# Fitting an antibody to the acidic face of a carrier domain

The surface this antibody covers on its target, a bacterial carrier domain-containing protein, has two kinds of chemistry. Helices present a patch of leucine, isoleucine, valine and methionine, while glutamates and an aspartate on those helices and nearby loops add considerable negative charge.

Target sequence: MDLEKKMELLSELLELEISDFSPETNLDDLEEWDSLAAISYVVMMDEEFGIVANPDDIKKFKTIQDILDTMN

The binder is an antibody Fv, with heavy and light chains. Starting sequences: VH: EVQLVESGGGLVQPGGSLRLSCAASGWTFSIKNMNWVRQAPGKGLEWVGQIRAKILGGTTHYAESVKGRFTISRDDSKNSLYLQMNSLKTEDTAVYYCARSHLRDQNSIDYWGQGTTVTVSS VL: DIVMTQTPLSLSVTPGQPASISCKSSQSLLDSNGKNLLNWVLQKPGQSPQRLIYEASKRANGVPDRFSGSGSGTDFTLKISRVEAEDVGVYYCMQSLTYTTFGQGTKLEIK

Backbone model:
């Protein structure tokens, strides 16, 4: 899955416009990165990538790039 | 890009049944509530009902005008939403839209399909 | 059972002039977080509806800044500062507090 598609999936999950964030965006600066977003990320990883996301790894995410790096 | 494509509309007699489908793409389908909205010829928009995402309870809700006759279901593995319509009435004649709810504003519709036409006539 | 009432039901506007549409709800649309769960939807001729405004005053992506929403509780307004030909269509308010309910629609025409 290319970067454009990954960003589209995250845009819909976060309910942010593509223009409002980037791979470098700090998750601490996004109110939209909340517990509901984290639960939604787990579902996305299972359904789009077939991956069971590890909750401990999710706690370590600092940027959108950290999330993108898992979407393989 | 978010896409919603309805199908299954057609001509049916009063008392008949029809099943509508909606194919979704552009987001992780299972995380958002889905709705059906209809519009009778020359009339306004009328919410028909909603099915919630599983992570939000997975329940269905209906407008009084269709309760007991219509059933909403979803198949998250096929990115699909369905509307089973039974005991159809001429008043059910409308364009039926598949519509997605915002995740955080659970009843706010943010995307609409192109619609499929149902005509209930003798 | 939230009832949404729009006024006017039809309006005809000279290009470049402002337009204003009122929406009233039978009960407050303020949620527990202090957000007004009122949306505006436009259906252009021959097209599907599209969202214009959410949370009473926030513009959806791609919506020009000549559109603005305001109001709180039970009384809401959509304003178009300078109407353009592309703005013709039917405008619906839509509450999202208790499931979803639409107003009757306001048809905007250019005269």
């Amino acid at each position: 899955m290319d970067l454009e598609k990954k960003m589209e999936l995250l845009s819909e999950l976060l309910e942010l416009e593509i223009s409002d964030f980037s791979p470098e965006t700090n998750l601490d600066d996004l109110e939209e990165w909340d517990s509901l977003a984290a639960i939604s990320y787990v579902v996305m990883m299972d359904e789009e990538f077939g991956i069971v996301a590890n909750p401990d790894d999710i706690k370590k995410f600092k940027t959108i790039q950290d999330i993108l790096d898992t979407m393989n | 890009e978010v896409q919603l494509v309805e199908s299954g509309g057609g001509l049916v007699q009063p008392g008949g049944s029809l099943r509508l489908s909606c194919a979704a793409s552009g987001w992780t389908f299972s995380i958002k509530n889905m709705n059906w909205v209809r519009q009778a010829p020359g009339k306004g928009l009328e919410w028909v009902g909603q099915i919630r995402a599983k992570i939000l309870g997975g329940t269905t809700h209906y407008a009084e005008s269709v309760k007991g006759r219509f059933t909403i279901s979803r198949d998250d593995s096929k990115n699909s939403l369905y509307l089973q319509m039974n005991s159809l009435k001429t008043e059910d004649t409308a364009v039926y839209y598949c519509a997605r709810s915002h995740l955080r504003d659970q009843n706010s519709i943010d995307y609409w399909g192109q619609g499929t036409t149902v005509t209930v006539s003798s | 059972d939230i009832v949404m009432t729009q006024t006017p039901l039809s309006l005809s506007v000279t290009p470049g002039q402002p337009a204003s549409i009122s929406c009233k709800s039978s009960q407050s649309l303020l949620d527990s977080n202090g957000k007004n769960l009122l949306n505006w939807v436009l259906q252009k001729p021959g097209q599907s509806p599209q969202r214009l405004i959410y949370e009473a005053s926030k513009r959806a992506n791609g919506v020009p800044d000549r559109f603005s929403g305001s109001g709180s509780g039970t009384d809401f307004t959509l304003k178009i500062s300078r109407v353009e030909a592309e703005d013709v269509g039917v405008y619906y308010c839509m509450q999202s507090l208790t499931y979803t309910t639409f107003g009757q629609g306001t048809k905007l025409e250019i005269k």

Numbering runs sequentially along each chain. All structures and binding outcomes here are predictions, with no experimental measurements behind them. Each candidate applies one or two swaps to the template, meaning the best design so far.

## 1. Heavy Ile55 to Asp and heavy Arg104 to Lys

Heavy Ile55 rests against target Ile39. Heavy Arg104 forms salt bridges with target Glu15 and Asp34 and hydrogen bonds to the target backbone at Leu14 and Glu32. In this variant, the binder's predicted hold on the target is much weaker.

Heavy Lys104 keeps the links to target Asp34 and Glu32 but loses the Glu15 salt bridge and the Leu14 bond. Heavy Asp55 sets a charge against hydrophobic target Ile39. Either swap could be costly, and their effects cannot be separated.

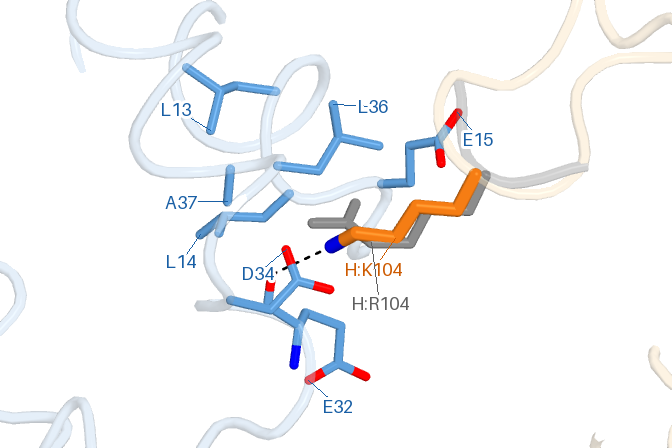
Heavy Arg104 (gray) to Lys (orange), with target residues including Glu15, Glu32 and Asp34 in blue. In every panel, a dashed line is a polar contact in that particular model; a bond that most other predictions lack is treated as absent in the text.

## 2. Heavy Leu103 to Asn

Heavy Leu103 lies against target Glu15 and Leu36, and its backbone hydrogen bonds to that glutamate. The bottom line on this swap is far poorer predicted binding.

The model finds no reliable placement for the binder. Asparagine may be too short to bring its amide to a partner, while also giving up leucine's hydrophobic contact.

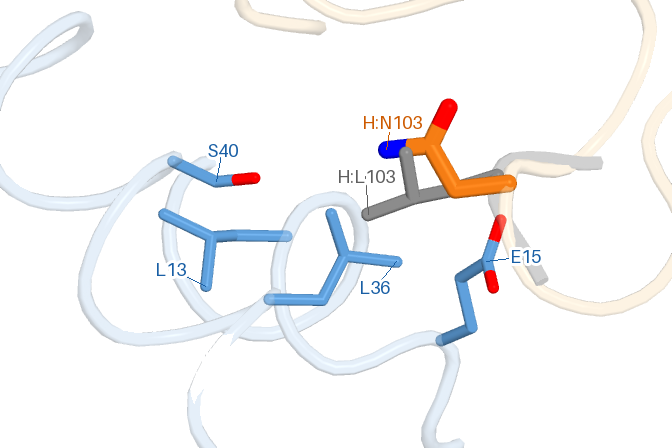
Heavy Leu103 to Asn, laid onto the template's pose, with target Glu15, Leu36 and Ser40.

## 3. Heavy His102 to Glu

Heavy His102 touches target Glu15 and hydrogen bonds to it. Given glutamate here, the model expects diminished binding.

The new side chain still touches target Glu15, but the hydrogen bond gives way to two neighboring negative charges, and repulsion is the likely penalty. Heavy Thr28 and Ile31 also lose contact with target Met44 and Leu13, respectively.

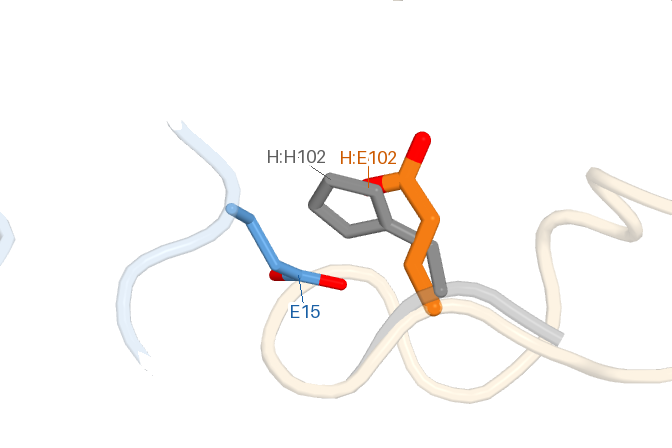
Heavy His102 to Glu, beside target Glu15.

## 4. Heavy Arg100 to Ser

Heavy Arg100 makes a salt bridge with target Glu12. In the serine variant, the binder's computed hold is far weaker.

No dependable arrangement of the complex emerges. Serine has neither the charge nor the reach of arginine, which suggests that the salt bridge is an important anchor.

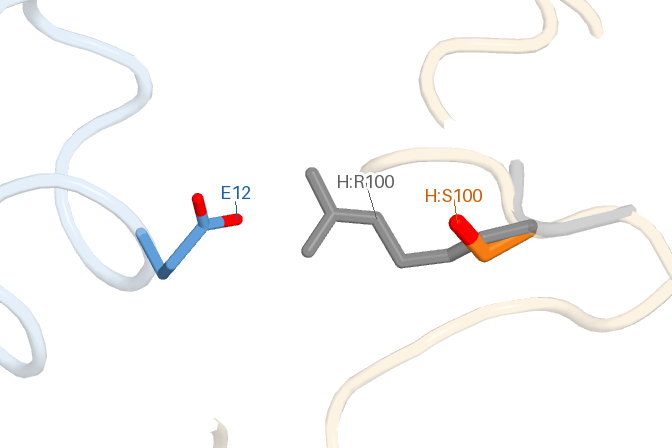
Heavy Arg100 to Ser, with target Glu12.

## 5. Heavy Lys32 to Tyr

Heavy Lys32 pairs with both target Glu12 and Glu15 and hydrogen bonds to the Glu12 backbone. The verdict on tyrosine is much poorer predicted binding.

The binder's position becomes uncertain, so new contacts cannot be assigned. A neutral ring probably cannot replace a positive charge shared between two carboxylates.

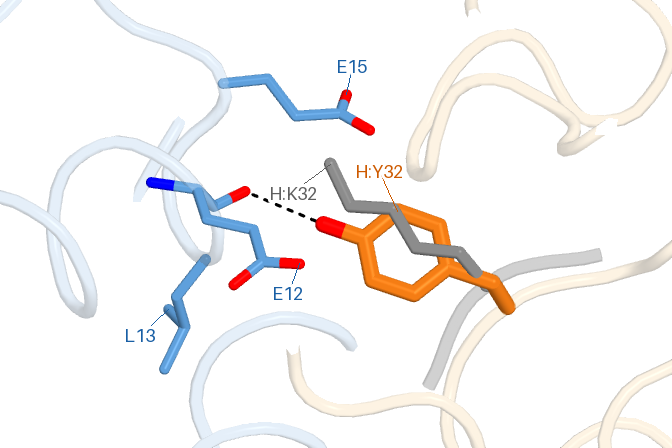
Heavy Lys32 to Tyr, with target Glu12, Leu13 and Glu15.

## 6. Heavy Lys32 to Arg and heavy Leu103 to His

In the template, heavy Lys32 bridges target Glu12 and Glu15, while heavy Leu103 contacts target Glu15 and Leu36. Given both swaps, the model expects greatly diminished binding.

The binder docks differently. Heavy Arg32 only grazes target Val43, and heavy His103 lies against target Ser40 and Val43. The bulkier side chains may not fit the original arrangement, though neither can be blamed alone.

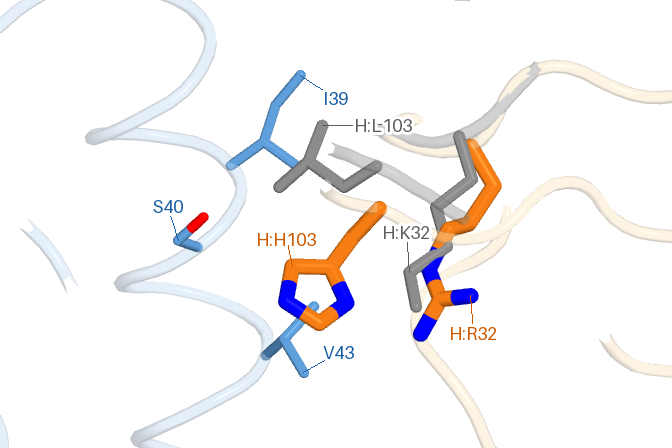
Heavy Leu103 to His and Lys32 to Arg, with the old binder laid onto the new pose near target Ile39, Ser40 and Val43.

## 7. Heavy Lys32 to Arg and light Asn61 to Ser

Heavy Lys32 holds target Glu12 and Glu15, and light Asn61 touches and hydrogen bonds to target Glu17. In this double variant, the modelled hold on the target is much weaker.

The model cannot place the binder with confidence. Arginine keeps the positive charge, so its broader tip may be a poor fit for the lysine site, but this candidate alone cannot rule out the light chain swap.

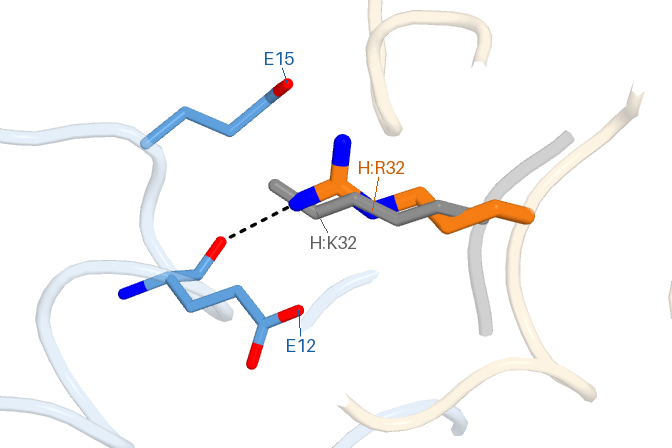
Heavy Lys32 to Arg, with target Glu12 and Glu15.

## 8. Heavy Leu103 to Tyr

This swap puts an aromatic ring where heavy Leu103 meets target Glu15 and Leu36. The net result is poorer predicted binding.

Tyrosine keeps those contacts, touches target Leu13 and hydrogen bonds to its backbone. Meanwhile, heavy Ile31 loses its own contact with target Leu13. The ring may be gaining its place at a neighbor's expense, although the contacts do not fully explain the decline.

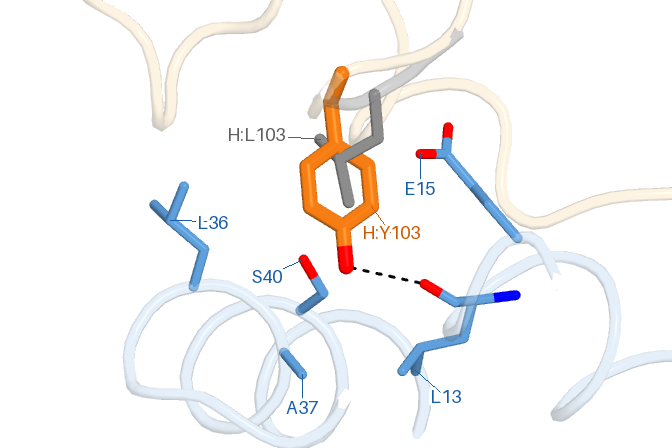
Heavy Leu103 to Tyr, with target Leu13, Glu15 and Leu36.

## 9. Heavy Leu103 to Trp

Heavy Leu103, still seated against target Glu15 and Leu36, becomes tryptophan. Given this swap, the model expects sharply diminished binding.

No trustworthy pose results. Together with the smaller loss for tyrosine, this suggests that the site tolerates rigid rings less as they grow.

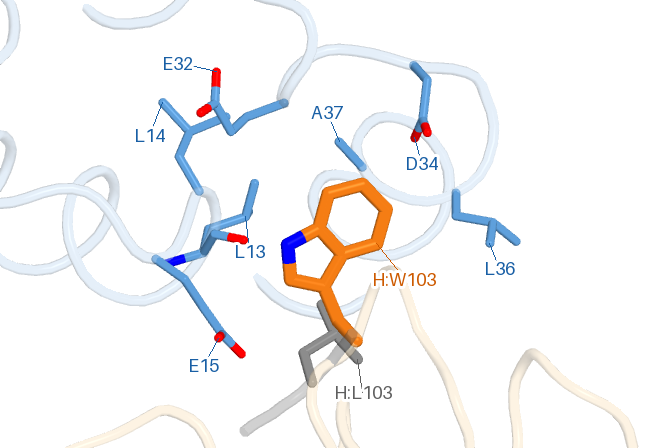
Heavy Leu103 to Trp, with target residues including Leu13, Glu15, Asp34 and Leu36.

## 10. Heavy Ser30 to Ala

Heavy Ser30 hydrogen bonds to target Glu47. In the alanine variant, the binder's predicted hold is stronger, and this candidate becomes the template.

Alanine gives up that bond and only brushes target Val43. Heavy Lys32 gains packing against target Glu12, while heavy residues 102 to 104 lose some contacts with target Leu14 and Glu15. These shifts do not clearly explain the gain. Perhaps the serine's bond does not repay the cost of displacing water.

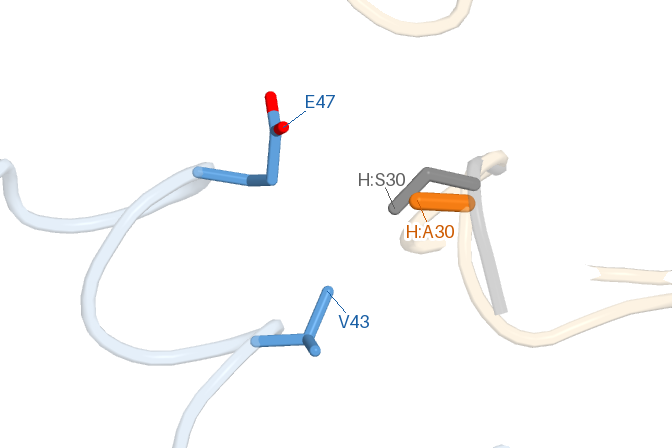
Heavy Ser30 to Ala, with target Val43 and Glu47.

## 11. Heavy Leu103 to Gln

In the new template, heavy Leu103 touches target Leu36 and bonds through its backbone to target Glu15. The bottom line on glutamine is improved predicted binding, and it joins heavy Ala30 in the template.

Glutamine keeps both contacts and adds a hydrogen bond to target Ser40. Heavy Ala30, Ile55 and Leu56 gain contact with target Glu47, Ser40 and Leu36, respectively, although heavy Arg104 loses its salt bridge to target Glu15. Longer than asparagine and slimmer than the rings, glutamine seems able to reach a polar partner without crowding the site.

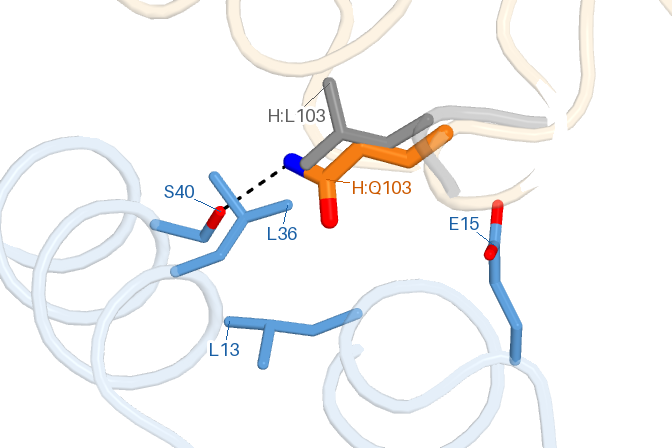
Heavy Leu103 to Gln, with target Glu15, Leu36 and Ser40.

## 12. Heavy Gly26 to Asn and light Asn61 to Glu

Heavy Gly26 makes only glancing contact with target Lys5 and Glu12, while light Asn61 hydrogen bonds to target Glu17. Given these swaps, the model expects binding to be greatly diminished.

Heavy Asn26 gains a backbone hydrogen bond to target Lys5, but heavy Trp27 loses its packing against target Glu12, and heavy Lys32 its salt bridge there. Light Glu61 touches target Glu17 without a hydrogen bond. Replacing a flexible glycine may distort the loop, and the paired glutamates may repel. Either or both could account for the loss.

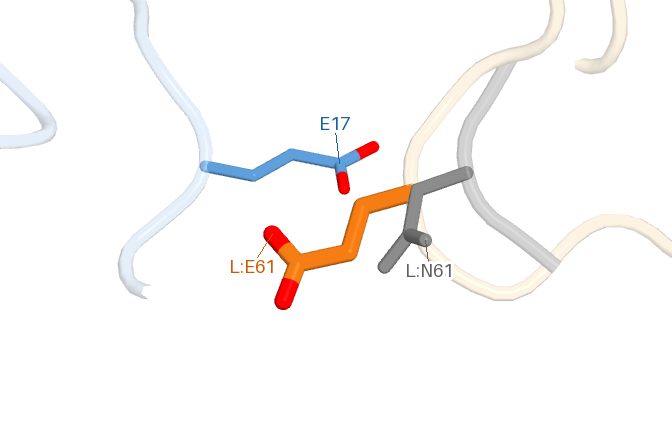
Light Asn61 to Glu, beside target Glu17.

## 13. Heavy Lys32 to Tyr

The swap from candidate 5 is now made on the template carrying heavy Ala30 and Gln103, where the lysine still bridges target Glu12 and Glu15. In this variant, the computed hold is far weaker.

Tyrosine touches and hydrogen bonds to target Glu12, but both salt bridges disappear. The loop's contacts also shift, with heavy Thr28 and Ile31 engaging target Glu12 as heavy Trp27 leaves it. Neutral hydrogen bonds apparently do not make up for the missing charge.

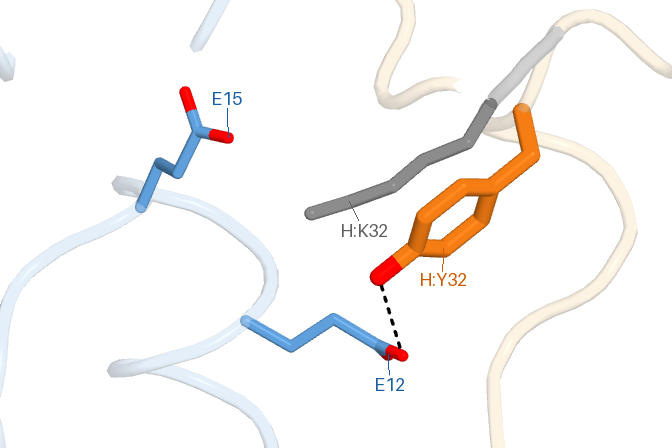
Heavy Lys32 to Tyr, with target Glu12 and Glu15.

## 14. Heavy Arg52 to Gln and heavy His102 to Met

Heavy Arg52 has no consistent contact with the target, and in the current template heavy His102 touches and hydrogen bonds to target Glu15. The verdict on the pair is improved predicted binding, so both swaps enter the template.

Heavy Gln52 likewise finds no lasting partner. Heavy Met102 lies against target Glu15 without the hydrogen bond, and heavy Ile55 loses contact with target Ser40. A flexible, neutral side chain may pack well here while avoiding the repulsion inferred for candidate 3. An indirect effect from heavy position 52 is also possible, so the credit belongs to the pair.

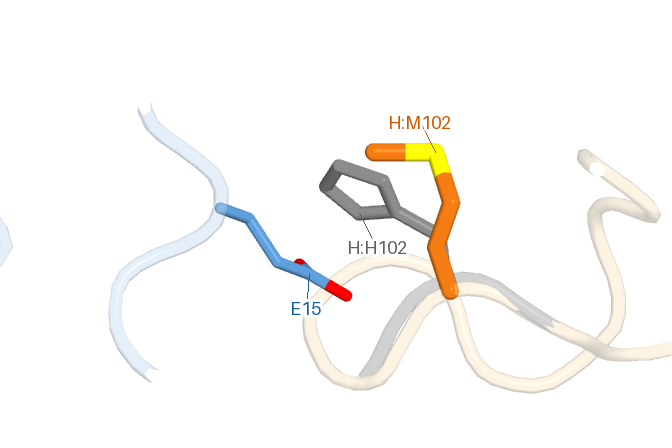
Heavy His102 to Met, beside target Glu15.

## 15. Heavy Ile31 to Trp

Heavy Ile31 nestles among target Leu13, Ser40 and Val43. Given tryptophan, the model expects much diminished binding.

The complex no longer settles into a credible pose. The large indole ring probably overfills a helical patch that suits isoleucine.

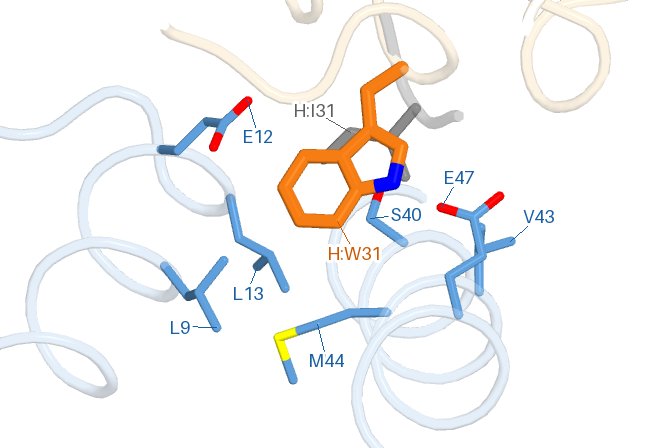
Heavy Ile31 to Trp, with target residues including Leu13, Ser40, Val43 and Met44.

## 16. Light Asn61 to Ser

Light Asn61 rests on target Glu17 and hydrogen bonds to it. In the serine variant, the predicted hold is essentially unchanged, and the template keeps asparagine.

Serine preserves the hydrogen bond and loses the packing, which seems to matter little. This points to heavy Lys32 to Arg as the likelier cause of the loss in candidate 7, though the templates differ.

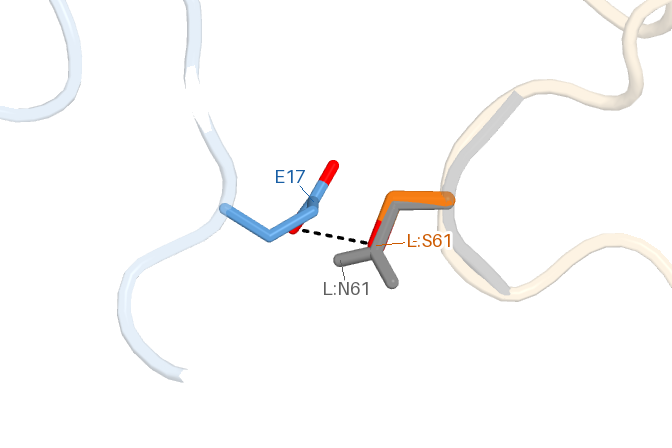
Light Asn61 to Ser, beside target Glu17.

## What this target wants from a binder

The best design is candidate 14, which carries four heavy chain swaps: Ser30 to Ala, Arg52 to Gln, His102 to Met and Leu103 to Gln. It is predicted to bind far better than the starting design, and its interface is modelled with confidence.

Final sequences: VH: EVQLVESGGGLVQPGGSLRLSCAASGWTFAIKNMNWVRQAPGKGLEWVGQIQAKILGGTTHYAESVKGRFTISRDDSKNSLYLQMNSLKTEDTAVYYCARSMQRDQNSIDYWGQGTTVTVSS VL: DIVMTQTPLSLSVTPGQPASISCKSSQSLLDSNGKNLLNWVLQKPGQSPQRLIYEASKRANGVPDRFSGSGSGTDFTLKISRVEAEDVGVYYCMQSLTYTTFGQGTKLEIK

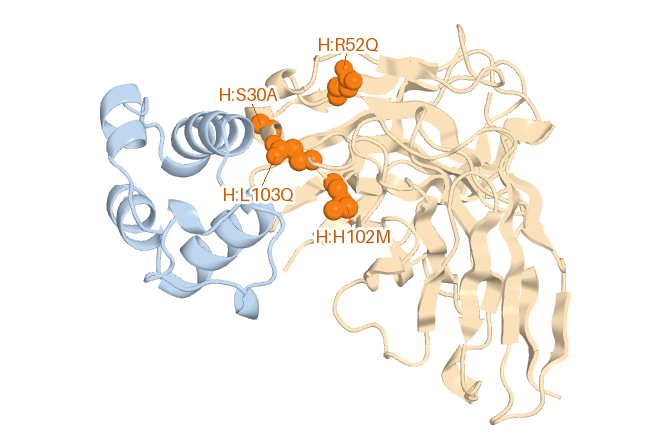
The whole final complex, with the target pale blue, the binder pale orange and the side chains that differ from the start as orange spheres.

The predictions favor well-placed positive charges against the target's acidic residues. Heavy Lys32 spans target Glu12 and Glu15, heavy Arg100 pairs with target Glu12, and heavy Arg104 pairs with target Asp34. Every candidate that replaces one of these fares much worse, including those that exchange lysine and arginine, although those exchanges always come with a second swap.

Over the helices, the predictions favor side chains of modest bulk. These are alanine at heavy 30, isoleucine at heavy 31, and glutamine at heavy 103, where it both packs against target Leu36 and reaches target Ser40. Heavy Ile55 and Leu56 cover target Ile39 and Leu36, heavy Trp27 rests on target Glu12, and heavy Thr28 meets target Met44 and Glu48. Neutral residues suit the contacts with the loop glutamates, with methionine at heavy 102 beside target Glu15, and asparagine or serine at light 61 bonding to target Glu17.

The same predictions argue against removing the anchoring charges, placing acidic side chains next to the target's glutamates, putting large rings at heavy 31, 32 or 103, or using an amide as short as asparagine at heavy 103.